# Reshaping a minibinder for a helix-turn-helix transcriptional regulator

Our target was a helix-turn-helix transcriptional regulator from Actinomycetes: MSIEPSWRVCPDEITPSHVCPTETAAHHAARLLAQGPGRDWRLRDLANLVHLSTSQLGRAFSQSFGMPPMRYLAHVRAHRLAELLVETDLPIGVAMTRVGWRNRGHAARQFTAIIGVSPSAYRLTATQRASLKCPCCGQRSELPR

We started from this minibinder of 63 residues: VKIATATFADDYEGFLKDFLEMYLDAKESGNEDEAKDLKDDYEDYKEDYIMWRAWLAEKEAEQ

Predicted complex (target, then binder):
Amino acid sequence: MSIEPSWRVCPDEITPSHVCPTETAAHHAARLLAQGPGRDWRLRDLANLVHLSTSQLGRAFSQSFGMPPMRYLAHVRAHRLAELLVETDLPIGVAMTRVGWRNRGHAARQFTAIIGVSPSAYRLTATQRASLKCPCCGQRSELPR
Amino acid sequence: VKIATATFADDYEGFLKDFLEMYLDAKESGNEDEAKDLKDDYEDYKEDYIMWRAWLAEKEAEQ
């Protein structure tokens, strides 16, 4: 039996005949993190919100998402930062604070580990890719390594 | 929102070491608010790691 990746979100609003799974405590916690990554989350506070101990949350979250909850939050923050770096001209430090990272060194290391490049390199590469978009489909060209 | 899972045990240990180093640097610089934030982050990330390792061990034992 395969374990489904639990990071997927089921769309349910437009197609009334579509049936979505019942939300679990782990999915509820993930939604809370995704909706407010800028909040000063502590593991204990998240667990309390979904009425679990930290051990119960960690187990349920790992079962559902293949990673523990604070690591998941780092992924949410990293992808939200990546969006801000492309969509806005915010200084990188301001964008980091917006997604909930208060230490710039920590933020840069977490982002790089998750995304594969530094925040500044990501913004630069995304800007160059936008300038080199394929005229046929709008897809970005990869920059040389 | 689709999130790729790319992080493994070696990454966790690297992050814990980095947190500790940044914490010690903040303490030496007298940045007590930063040191507290880094210590709190370290403790949560460490608890995450311990829970993740326990879950992996249970998955392996189900063989």

Every structure and every effect on binding here was predicted by a model, and none was measured.

## 1. D to R at position 40

We began in the binder's second helix, with D to R at position 40. The aspartate had only grazed the target's R42. By the model, the variant was more likely to bind than the starting design, so it became the reference, the design we built on and compared against.

The arginine formed a salt bridge with the target's own D40 and lay against target R42, despite their like charges. The gain may have come from that bridge, or simply from removing a negative charge near a target aspartate.

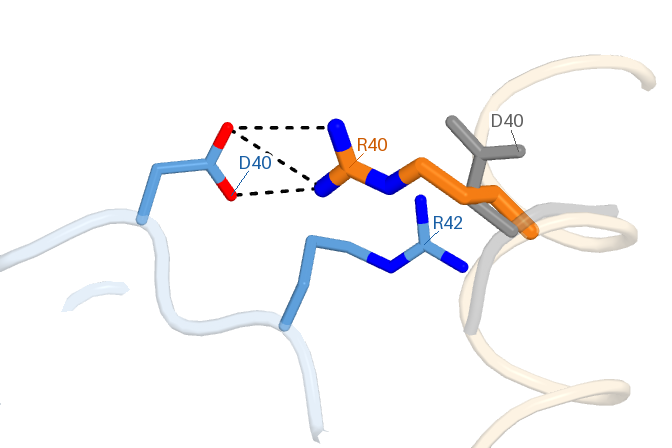
D to R at binder position 40, with the old side chain in gray, the new one in orange, and target D40 and R42 in blue. Each close-up shows one of several predicted models, with close polar atoms joined by dashes; only those that persist from model to model count as bonds in the text.

## 2. Substitutions at positions 9, 15, 51 and 55

Four substitutions came together: A to T at position 9, F to E at position 15, M to N at position 51, and W to Y at position 55. A9, in a loop, had no lasting target contact, and F15, in the first helix, rested on target Q110. In the second helix, M51 touched target L43, S55 and G58, while W55 covered target S62 and Q63, hydrogen bonding to the latter.

The model judged the combination more likely to bind, and it became the reference. T9 stayed out of contact, E15 made a salt bridge with target R71, and N51 hydrogen bonded to the backbone of target T54. Y55 kept the packing without the hydrogen bond. Nearby, binder E47 settled against target T54, and binder W52 against target S62 and G66, though it lost a hydrogen bond to the G66 backbone. The new polar contacts may have helped, but we could not credit any single substitution.

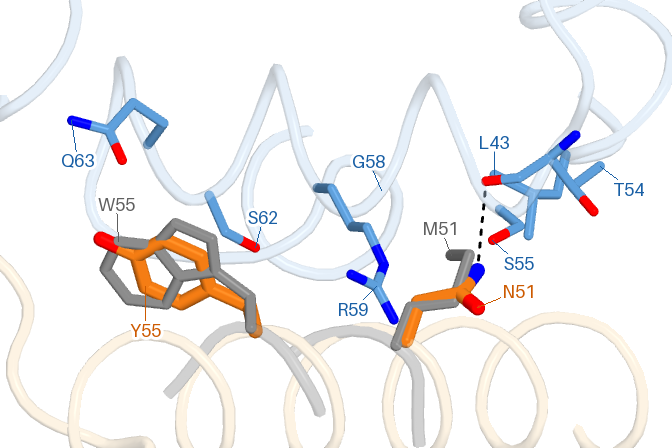
W to Y at position 55 and M to N at position 51, with target L43, T54, S55, G58, R59, S62 and Q63.

## 3. Y to E at position 55

Next came Y to E at position 55, where the ring had lain across target S62 and Q63. This design was far less likely to bind, by the model, and we kept the reference.

The glutamate reached target R59, formed a salt bridge with it, and hydrogen bonded to target Q63. Attractive as those contacts looked, they apparently could not replace a broad aromatic face against the target helix.

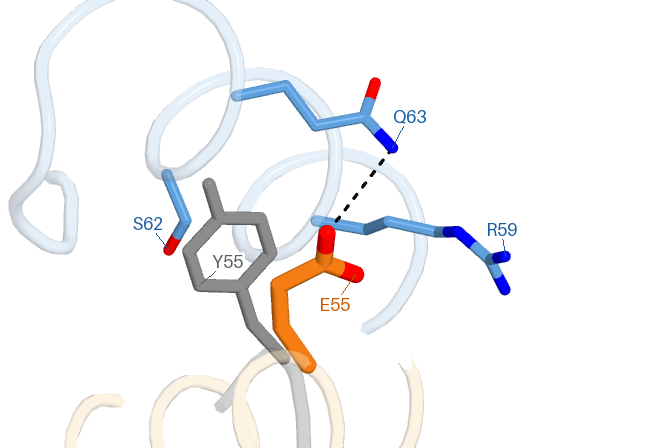
Y to E at position 55, beside target R59, S62 and Q63.

## 4. R to A at position 40

With R to A at position 40, we removed the side chain that bridged to target D40, leaned on target R42 and sat near the similarly positive target R102. The model found binding about as likely as before, and the arginine stayed.

The alanine's backbone hydrogen bonded to target R42, and binder D41 regained a salt bridge with R42 that it had lost in trial 1. So that earlier gain perhaps owed more to losing aspartate than to adding arginine.

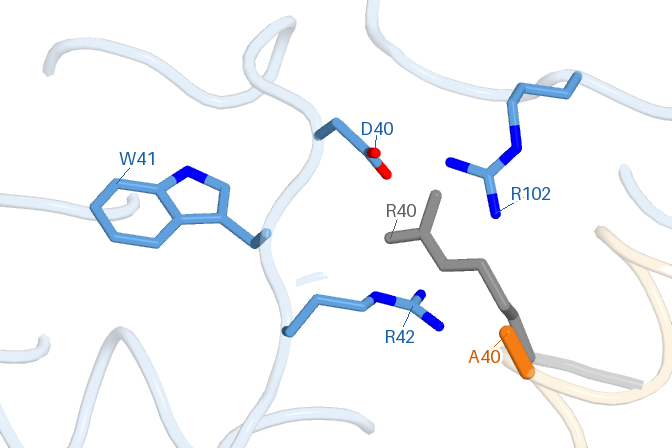
R to A at position 40, among target D40, W41, R42 and R102.

## 5. T to Q at position 5

In the binder's opening loop we tried T to Q at position 5, where threonine had no regular partner on the target. The predicted likelihood of binding hardly moved, and the reference stood.

Glutamine found no partner either. Elsewhere, binder D11 gained a salt bridge with target R71, and binder E15 touched and hydrogen bonded to target Q110, without evident benefit.

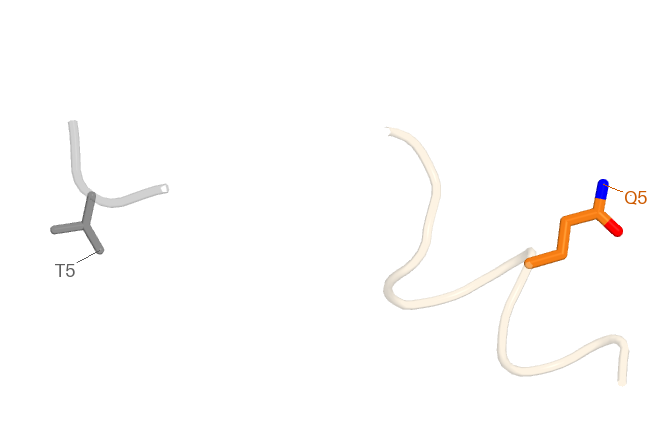
T to Q at position 5, with the old binder laid onto the new pose and no target residue close enough to draw.

## 6. F to V at position 8

Further along that loop, F to V at position 8 replaced a ring that rested against target R71. By the model, the variant was neither more nor less likely to bind, so we set it aside. Valine only brushed R71, which suggested that the ring's contact had contributed little.

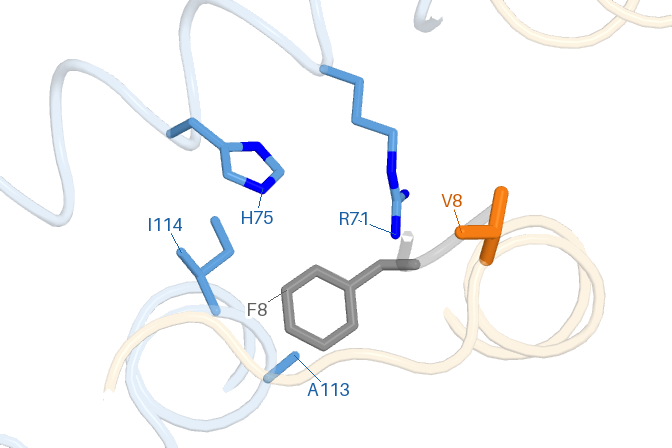
F to V at position 8, with target R71, H75, A113 and I114.

## 7. Y to W at position 55

Y to W at position 55 put the starting residue back where tyrosine touched target S62 and Q63. The two designs were about equally likely to bind in the model, and we retained tyrosine.

Tryptophan spanned target R59, S62 and Q63 and hydrogen bonded to Q63, while binder W52 lost its packing with target S62 and G66. Either aromatic residue seemed to serve where glutamate had not, so this position probably did not drive the gain in trial 2.

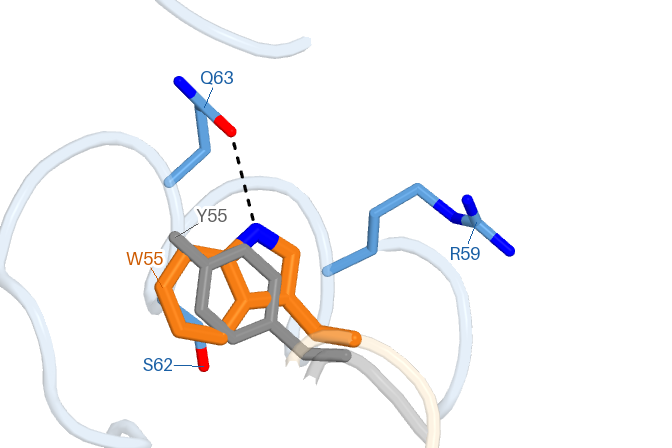
Y to W at position 55, alongside target R59, S62 and Q63.

## 8. D to E at position 37

D to E at position 37 lengthened an acidic side chain in the second helix that touched target R102 and formed a salt bridge with it. Binding was predicted to be about as likely, and the reference was unchanged. Glutamate still touched R102 but lost the bridge, so that particular pairing appeared dispensable.

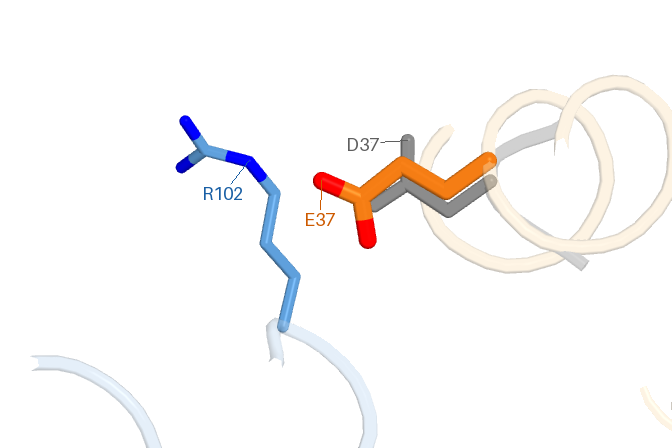
D to E at position 37, next to target R102.

## 9. D to I at position 48

Then we had D to I at position 48, also in the second helix. The aspartate nestled against target P68 and M70 and hydrogen bonded to the backbone of target M70 and R71. The model made this variant much less likely to bind, and we dropped it.

The model could not place the binder reliably, so we had no new contacts to read. A carboxylate can accept hydrogen bonds from the exposed backbone amides at the start of a helix. Isoleucine's side chain cannot, and the substitution probably removed an anchor.

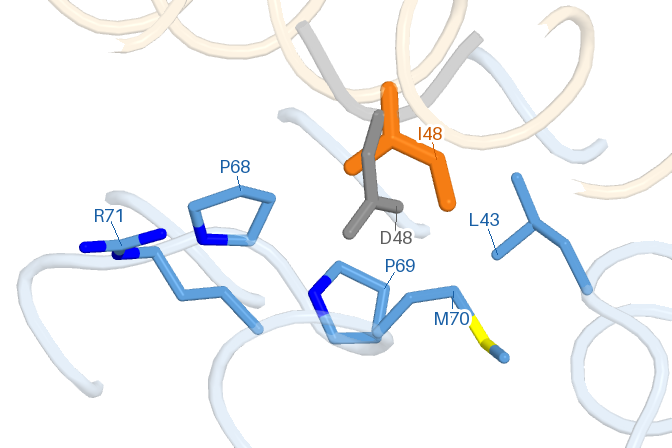
D to I at position 48, with the variant laid onto the earlier design's pose near target L43, P68, P69, M70 and R71.

## 10. D to W at position 44

One helical turn away came D to W at position 44. This aspartate touched target R42, L43 and M70, with a salt bridge to R42 and a hydrogen bond to the L43 backbone. Binding became far less likely, by the model, and the aspartate stayed.

Tryptophan spread over target W41, R42, L43, P69, M70 and L73, but the binder shifted. Its E15 lost the bridge to target R71, and its L38 left target N103. The bulky ring probably both sacrificed the aspartate's polar bonds and pushed the binder out of position.

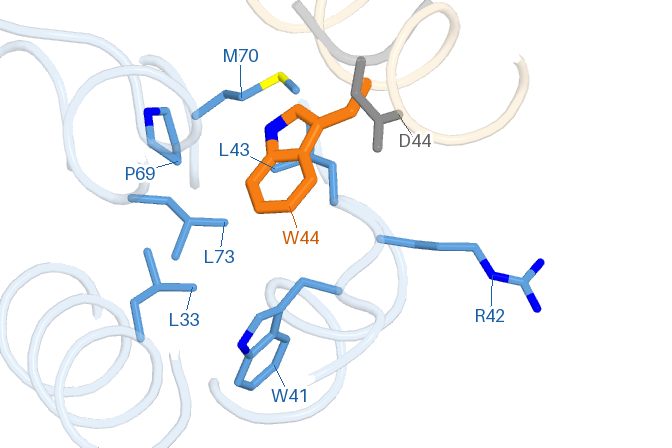
D to W at position 44, amid target W41, R42, L43, P69, M70 and L73.

## 11. E to L at position 58

Toward the end of the second helix, E to L at position 58 removed a salt bridge with target R59. The model saw no real change in the likelihood of binding, and we kept glutamate. Leucine lay against R59 instead, so charge pairing seemed optional here.

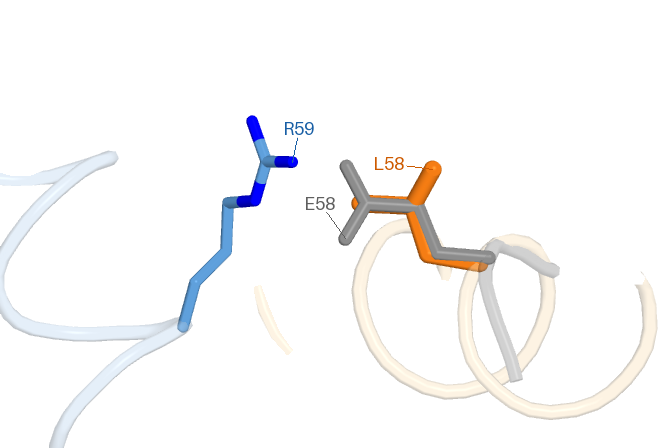
E to L at position 58, beside target R59.

## 12. E to L at position 15

In the first helix, E to L at position 15 took away the salt bridge with target R71. The variant was roughly as likely to bind, by the model, and was not carried forward.

Leucine rested on target Q110, as the original phenylalanine had. That packing may have compensated for the bridge, or the bridge may have mattered little.

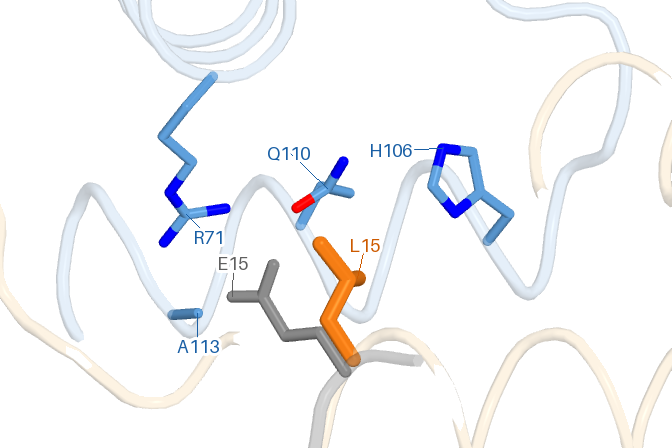
E to L at position 15, with target R71, H106, Q110 and A113.

## 13. V to Q at position 1

V to Q at position 1 changed the tip of the binder's chain, which had no consistent contact with the target. The modelled chance of binding stayed level, and we held on to the reference. Glutamine also remained free, presumably too distant to matter.

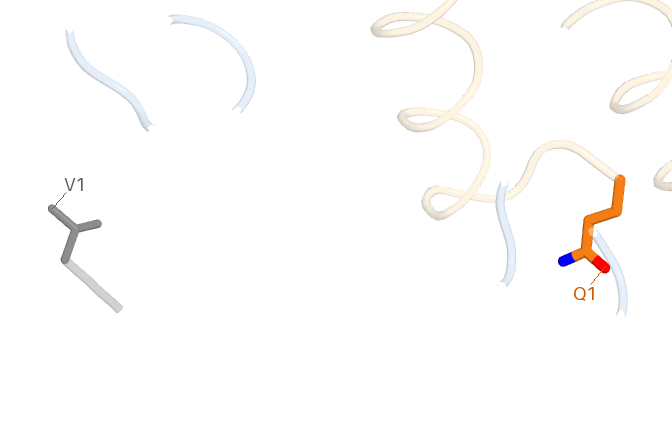
V to Q at position 1, with the old binder overlaid on the new pose and no target residue within drawing range.

## 14. F to V at position 19

Back in the first helix, we tried F to V at position 19, where the ring sat against target H106. This design was more likely to bind, according to the model, and took over as the reference.

Valine touched the same histidine, so the contacts did not explain the gain. One possibility was that a smaller hydrophobic side chain fitted more comfortably.

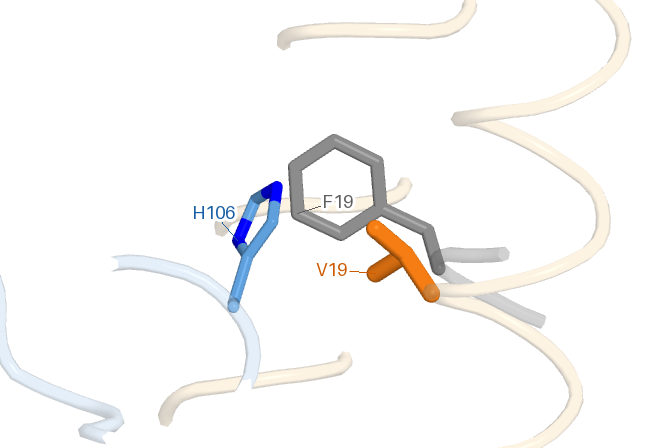
F to V at position 19, against target H106.

## 15. F to V at position 8

F to V at position 8 came up again, now in a reference whose F8 had no persistent target contact. The model rated it about as likely to bind, and phenylalanine remained. Valine did not engage the target either, and in both backgrounds the ring seemed unnecessary.

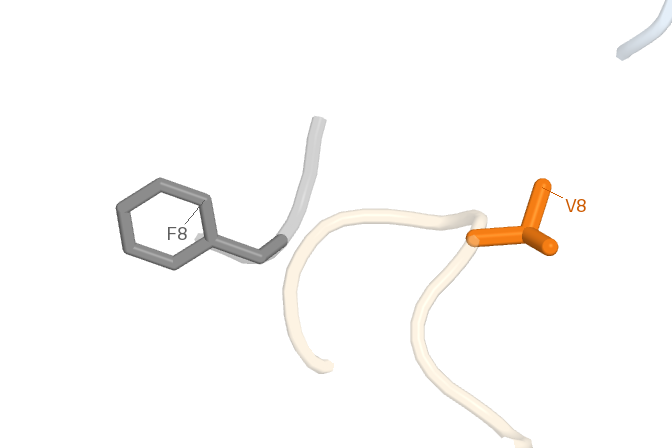
F to V at position 8, with the old binder laid onto the new pose and no target residue near enough to show.

## 16. K to T at position 2

K to T at position 2 removed a positive charge from a loop residue with no stable target partner. Predicted binding became no more or less likely, so the reference stayed. Threonine was similarly unengaged, suggesting that the charge played little part at the interface.

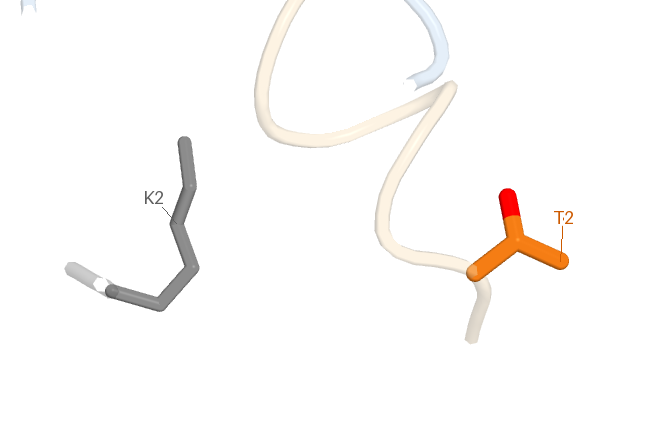
K to T at position 2, with the old binder superimposed on the new pose and no target residue in range.

## 17. I to T at position 3

Next door, I to T at position 3 replaced a hydrophobic residue that had no sustained target contact in the reference. By the model, the odds of binding were essentially unchanged, and we kept isoleucine. Threonine picked up no lasting contact, which probably explained the indifference.

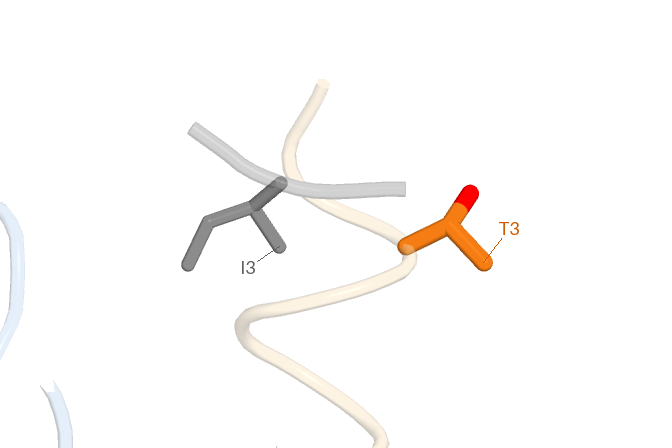
I to T at position 3, with the old binder placed on the new pose and no target residue close enough to appear.

## 18. E to Y at position 34

Early in the second helix, E to Y at position 34 replaced a glutamate that hydrogen bonded to target N103. The variant came out about as likely to bind in the model, and we did not adopt it.

Tyrosine leaned on N103, while binder D44 lost touch with target M70. Packing may have roughly made up for the missing hydrogen bond.

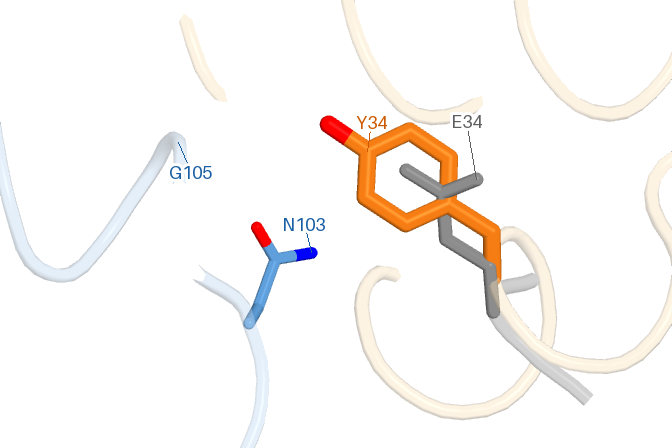
E to Y at position 34, near target N103 and G105.

## 19. Y to M at position 45

Y to M at position 45 changed a second-helix residue that touched target M70, H106 and Q110 and hydrogen bonded to Q110. The model found the variant more likely to bind, and it became the reference.

Methionine only skimmed target H106 and Q110, so the contacts offered no explanation. A flexible side chain may have relieved crowding by the ring, but that remained a guess.

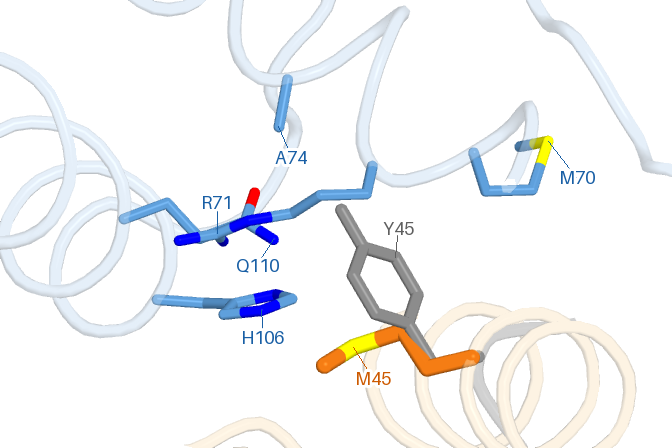
Y to M at position 45, with target M70, R71, A74, H106 and Q110.

## What this target wanted from a binder

The best design overall came from trial 19: VKIATATFTDDYEGELKDVLEMYLDAKESGNEDEAKDLKRDYEDMKEDYINWRAYLAEKEAEQ

By the model, it was far more likely to bind than the starting design, and its interface was predicted with confidence. It carried the new residues T9, E15, V19, R40, M45, N51 and Y55.

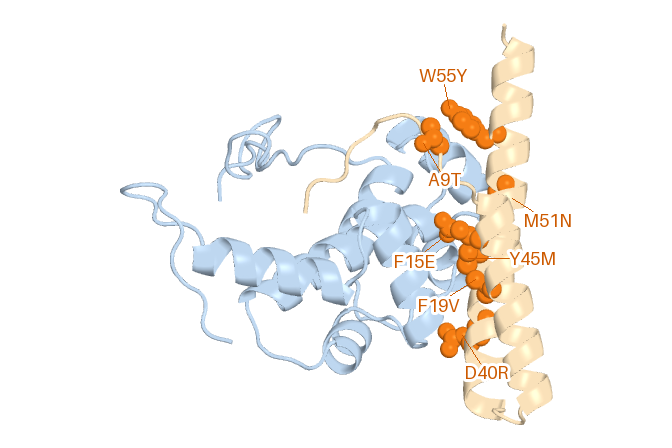
The whole final complex, with the target in pale blue, the binder in pale orange, and side chains that differ from the start as orange spheres.

So what did the predictions favor? Above all, they favored a second helix with two small acidic side chains: D44, at target R42 and the L43 backbone, and D48, at the backbone of target M70 and R71. They also favored an aromatic residue, tyrosine or tryptophan, at binder position 55 over target S62 and Q63.

Around that core, they preferred valine at binder position 19 and methionine at 45 to the original rings near target H106. At binder position 40, arginine did better than aspartate, and alanine served about as well as arginine. Binder N51, bonded to the backbone of target T54, was a plausible contributor but was never tested alone. The opening loop and binder positions 15, 34, 37 and 58 tolerated the substitutions we tried.

What the predictions warned against was putting a hydrophobic residue in place of either central aspartate, as with tryptophan at 44 or isoleucine at 48, and trading the ring at 55 for glutamate, even when that brought a new salt bridge.